Interviewer: The target is dihydrolipoamide acetyltransferase from Natrialba.

Target sequence: MSPSRRRFLLGATGLTGATAGCLSYVRRVSPGLSIASSYPDEIALEIEIAPDYGEDPVFTDRIVIDGEESRIERDEVVTGWYGDEFFVSVESEPAPELLDDVFHTYWELTCVGNGRIEDHLRILVTEWKEIRLRPNRCS

Starting minibinder sequence: GRSHLLIDLRDFPAARRTIAGVDVRFDPDARRIIANVGGEEYEADADDDIATFKVQDDDVESVRVQRVSPNRVLVTVKLA

Designer: All structures and binding effects here are computed, and only experiments could confirm them.

Interviewer: The first step is H4S in the binder. What happens?

Designer: It is predicted to stabilize the complex. His4, on the binder's first strand, rests against the target's loop residue Tyr53, whereas Ser4 hydrogen-bonds to it through the backbone. The smaller side chain may let the strand approach more closely. Although binder Arg64 loses contact with target Phe103, this becomes the parent sequence.

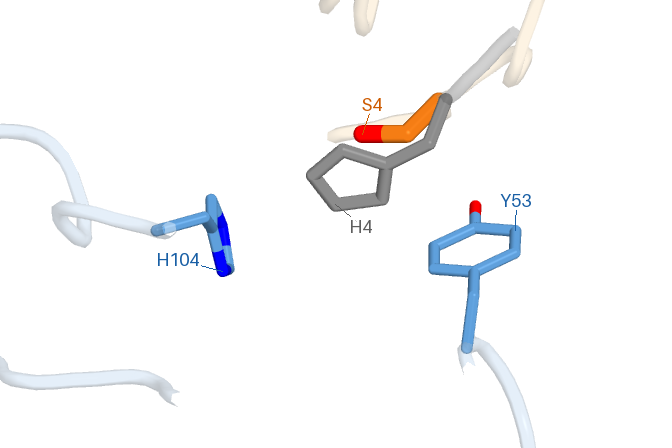
H4S beside target Tyr53 and His104, with the old side chain gray, the new one orange and target residues blue. Throughout, dashed lines are the polar contacts of just the one model drawn; the text follows the consensus of the predictions, so the two can differ.

Interviewer: What about I50M, on the binder's sixth strand?

Designer: Predicted stability is essentially unchanged. Ile50 has no consistent partner, while the longer, flexible methionine reaches target Phe103, and binder Ser4 also settles against target Tyr53. The added contacts bring no clear benefit, so Ile50 stays.

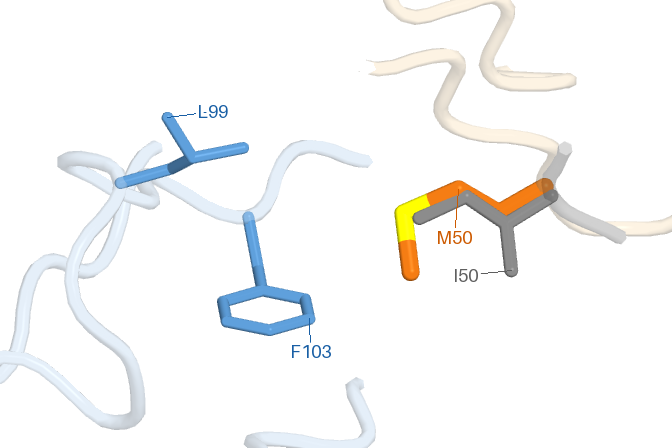
I50M with target Leu99 and Phe103.

Interviewer: And R2K+R64M+Q66S together?

Designer: The set is predicted to leave the complex about as stable as before. On the binder's first strand, Lys2 keeps arginine's salt bridge to target Asp101 and adds one to Asp100. On the seventh, Met64 leans on Asp100 but gives up the hydrogen bond to the target's Val102 backbone, and Ser66 loses glutamine's bond to the His104 backbone. Gains and losses may cancel, and none of these mutations is kept.

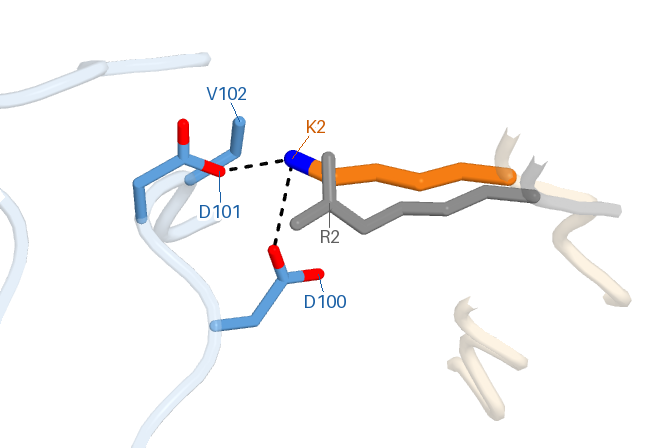
R2K with target Asp100, Asp101 and Val102.

Interviewer: What does R2E do?

Designer: Reversing that charge is predicted to destabilize the complex. Binder Arg2 forms a salt bridge with target Asp101, whereas glutamate puts a negative charge beside it. Repulsion from this acidic loop is the likely cause, so Arg2 remains.

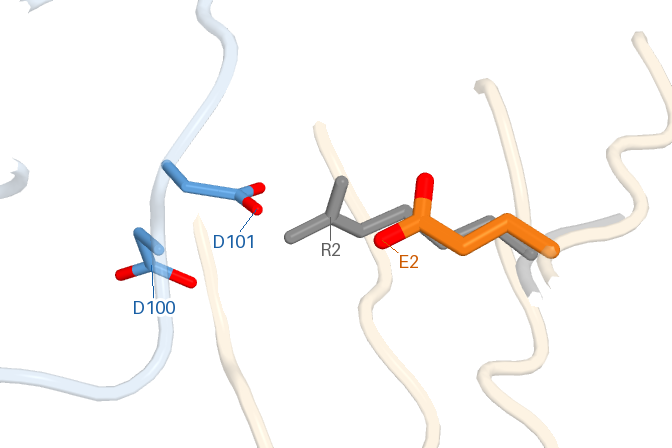
R2E with target Asp100 and Asp101.

Interviewer: How does S4A compare with the parent sequence?

Designer: It is predicted to destabilize the complex. Binder Ser4 makes a backbone hydrogen bond to target Tyr53, but with alanine the binder cannot be placed reliably. Alanine could offer the same backbone bond, so that contact doesn't explain the result. Serine's hydroxyl may matter as well as its size, and we keep it.

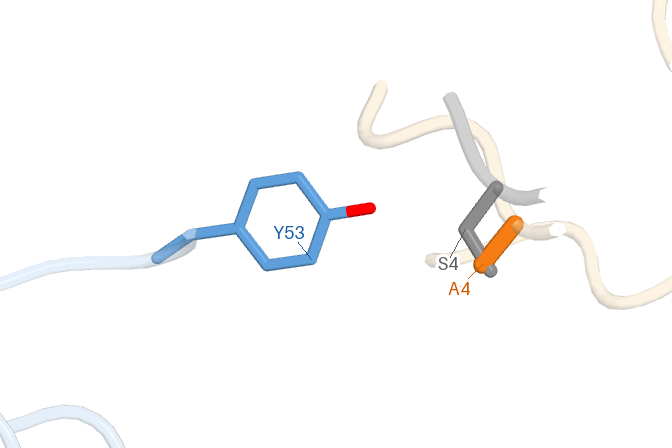
S4A with target Tyr53.

Interviewer: Next is L5A+I50L+V68I.

Designer: Together they are predicted to destabilize the complex, and its arrangement becomes uncertain. In the parent sequence, Leu5 only grazes target Tyr53 and Ile50 has no regular partner. Val68, on the binder's seventh strand, lies against target His104 and Tyr106, with backbone hydrogen bonds to Thr105 and Tyr106. Isoleucine might crowd that strand pairing, but the mutations can't be judged separately. All are dropped.

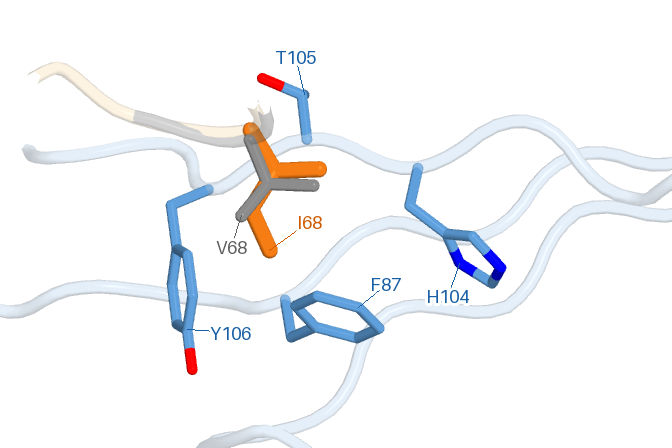
V68I, overlaid on the parent sequence's pose, with target Phe87, His104, Thr105 and Tyr106.

Interviewer: What happens with Q66I?

Designer: The prediction is a less stable complex. Binder Gln66 hydrogen-bonds to the backbone of target His104, while isoleucine only brushes that residue. A branched, nonpolar side chain probably suits the polar edge of a target strand poorly. Gln66 stays.

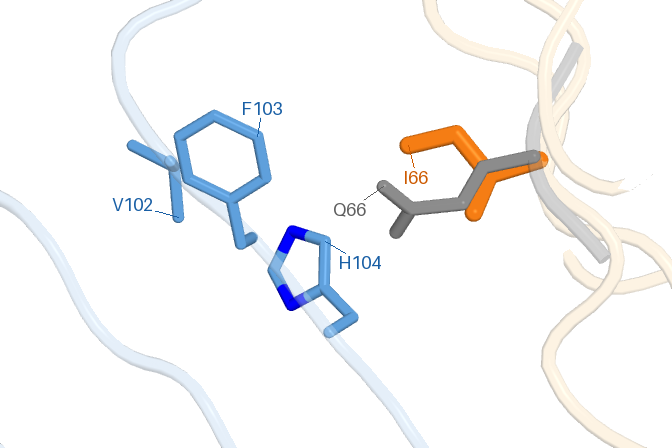
Q66I with target Val102, Phe103 and His104.

Interviewer: And Q66N at the same position?

Designer: That is predicted to be roughly neutral. The shorter asparagine also loses the hydrogen bond and makes only glancing contact with target His104, so the bond alone can't explain isoleucine's result. Polarity may matter more, which also fits serine being tolerated in the earlier combination. The parent sequence is unchanged.

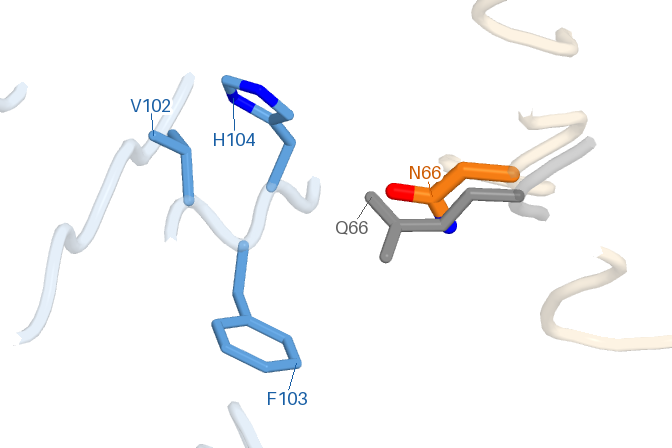
Q66N with target Val102, Phe103 and His104.

Interviewer: What about L6K, on the binder's first strand?

Designer: It is predicted to destabilize the complex severely. Leu6 nestles against the target's Tyr53 and Tyr106, and with lysine no dependable bound arrangement emerges. Those aromatic rings suit a hydrophobic partner, and burying a charge against them is probably costly. Leucine is retained.

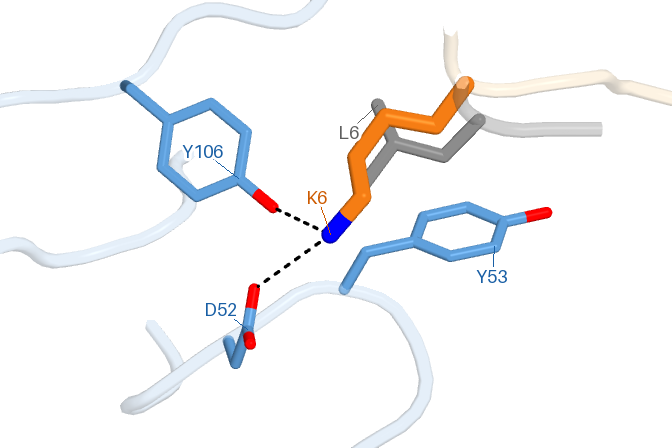
L6K with target Asp52, Tyr53 and Tyr106.

Interviewer: How does R72S+K78R fare on the eighth strand?

Designer: This pair is predicted to destabilize the complex greatly, leaving the binder's placement unclear. Binder Arg72 forms a salt bridge with target Glu85 and lies along Tyr106, while Lys78 just skims target Asp100. Serine has neither arginine's charge nor its reach, making R72S the likelier cause, though neither mutation appears alone. Both are discarded.

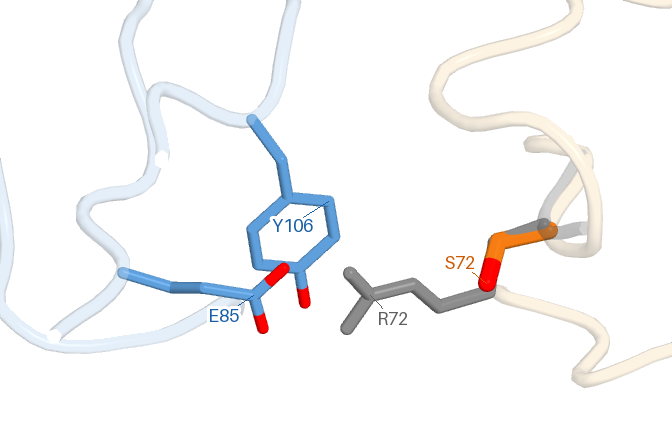
R72S, overlaid on the parent sequence's pose, with target Glu85 and Tyr106.

Interviewer: On that same strand, what does T76L do?

Designer: Leucine there is predicted to stabilize the complex. Thr76 has no lasting target contact, and Leu76 only lightly meets target His104. Elsewhere, however, binder Arg2 gains a salt bridge to target Glu91, Ser4 adds a hydrogen bond to Tyr53, and binder Ile50 meets target Phe103. The larger hydrophobic side chain may help seat the whole sheet. It joins the parent sequence.

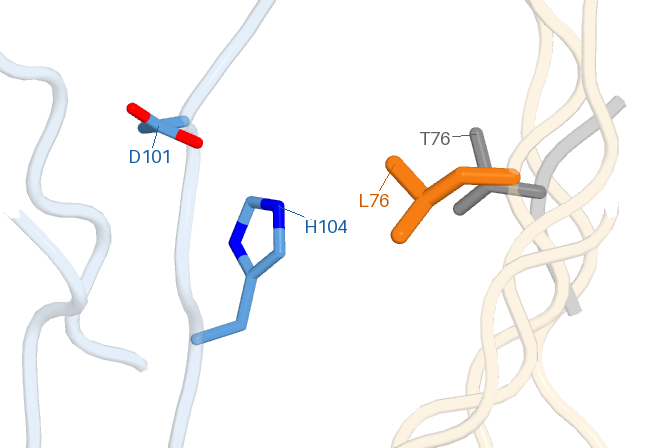
T76L with target Asp101 and His104.

Interviewer: Now take V68T.

Designer: It is predicted to destabilize the complex. Binder Thr68 keeps valine's backbone hydrogen bonds and its contacts with target His104 and Tyr106, but no longer presses against Thr105. The side chains have similar shapes, so exchanging a methyl for a hydroxyl probably costs hydrophobic packing. Val68 stays.

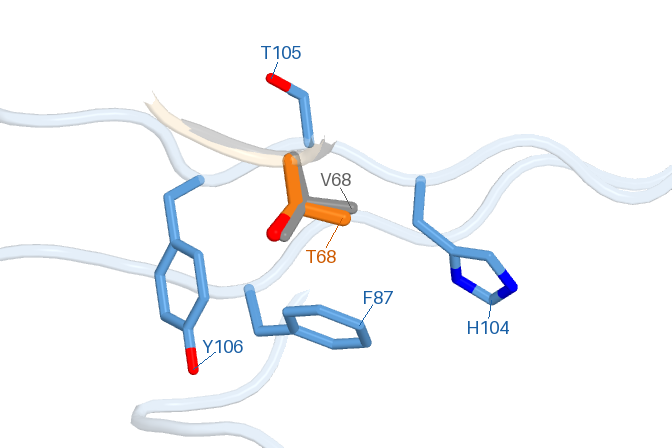
V68T with target Phe87, His104, Thr105 and Tyr106.

Interviewer: What comes of P13A+R64V+R67K?

Designer: A more stable complex is predicted. Binder position 13, in a loop, has no persistent target contact with either residue, and Lys67 gains only a faint touch on target His104. Val64 rests against target Asp100 and gives up arginine's hydrogen bond to the Val102 backbone, which binder Gln66 now bonds to instead. Valine suits strands and may leave room for glutamine, but no single mutation can take the credit. All three carry forward.

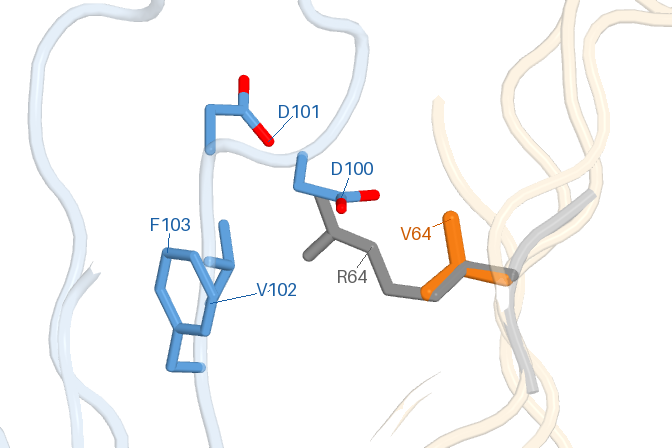
R64V with target Asp100, Asp101, Val102 and Phe103.

Interviewer: And V64R+L74V?

Designer: That combination is predicted to destabilize the complex. Binder Arg64 makes a salt bridge with target Asp100, touches Phe103 and reclaims the Val102 backbone, while binder Gln66 loses its bond there. On the binder's eighth strand, Val74 trades leucine's contact with target Tyr53 for Phe87 and keeps His104, but binder Leu76 loses touch with His104. Arginine may be displacing useful neighboring contacts, although the two effects aren't separated. The parent sequence stands.

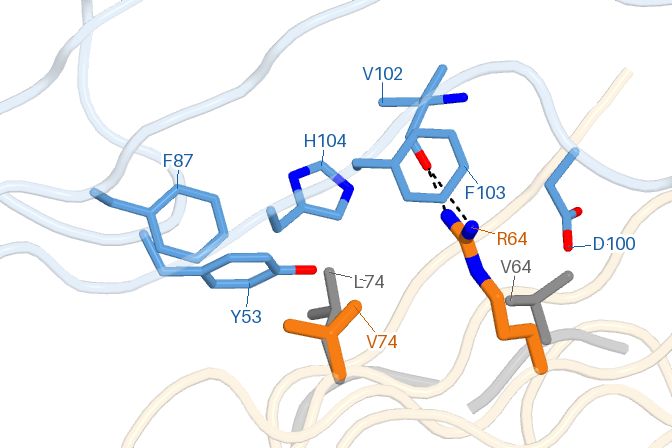
V64R+L74V with target Tyr53, Phe87, Asp100, Val102, Phe103 and His104.

Interviewer: What about S62A+L74V?

Designer: This pairing is predicted to stabilize the complex. Binder Ala62, like serine, sits against the target's loop residue Leu99, a natural partner for a methyl group. Val74 leaves target Tyr53 and His104 for Phe87. Meanwhile, binder Leu5 gains a backbone hydrogen bond to Tyr53, Leu76 reaches target Val102, and binder Lys78 bonds to the Leu99 backbone. The smaller side chains may permit a closer fit. L74V appears in combinations with opposite outcomes, so its own effect is unresolved. Both mutations enter the parent sequence.

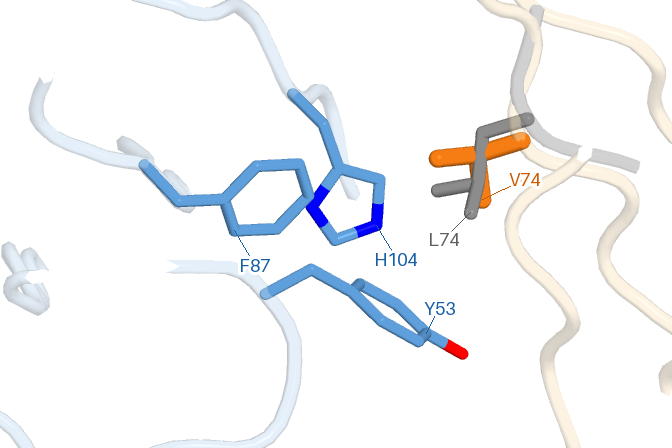
L74V with target Tyr53, Phe87 and His104.

Interviewer: How does A62H turn out?

Designer: Histidine is predicted to destabilize the complex. It keeps alanine's contact with target Leu99 and adds a hydrogen bond to Asp101. However, binder Thr52 loses its hydrogen bond to target Asp100, Leu76 leaves Val102, and Lys78 loses its bond to the Leu99 backbone. The bulky ring probably holds the target loop away. Ala62 stays.

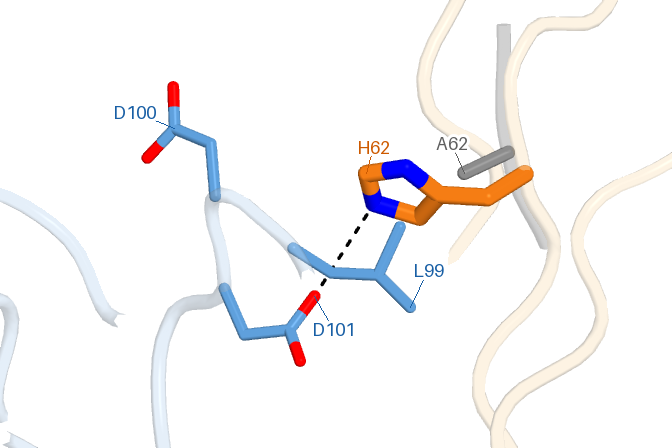
A62H with target Leu99, Asp100 and Asp101.

Interviewer: Which design comes out best overall?

Designer: The one carrying H4S+P13A+S62A+R64V+R67K+L74V+T76L. It is predicted to form a far more stable complex than the starting design, with a confidently modelled interface.

Final sequence: GRSSLLIDLRDFAAARRTIAGVDVRFDPDARRIIANVGGEEYEADADDDIATFKVQDDDVEAVVVQKVSPNRVVVLVKLA

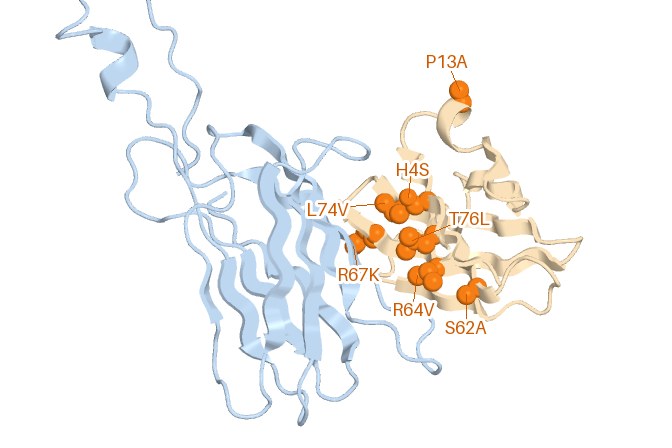
The whole final complex, with the target pale blue, the binder pale orange and side chains that differ from the start as orange spheres.

Interviewer: So what does this target want from a binder?

Designer: The predictions favor a binder strand paired with the target's backbone around Thr105 and Tyr106, supported by well-fitted hydrophobic side chains. Binder Val68 anchors that pairing, Leu6 meets target Tyr53 and Tyr106, and Leu76 meets target Val102. Binder Val74 and Ile50 cover target Phe87 and Phe103, respectively, though their individual value is less certain.

Around that core, they favor positive charges facing the target's acids: binder Arg2 at Glu91 and Asp101, and probably Arg72 at Glu85 and Lys78 at Asp101. Binder position 4 does best with small, polar serine beside target Tyr53, position 66 with a polar side chain along the target backbone, and position 62 with a small one against target Leu99.

They argue against an acid at binder position 2, alanine at 4, a charge at 6, bulk at 62, a branched hydrophobe at 66 and a hydroxyl at 68. An extra hydrogen bond or salt bridge is not expected to help if it costs the surrounding fit.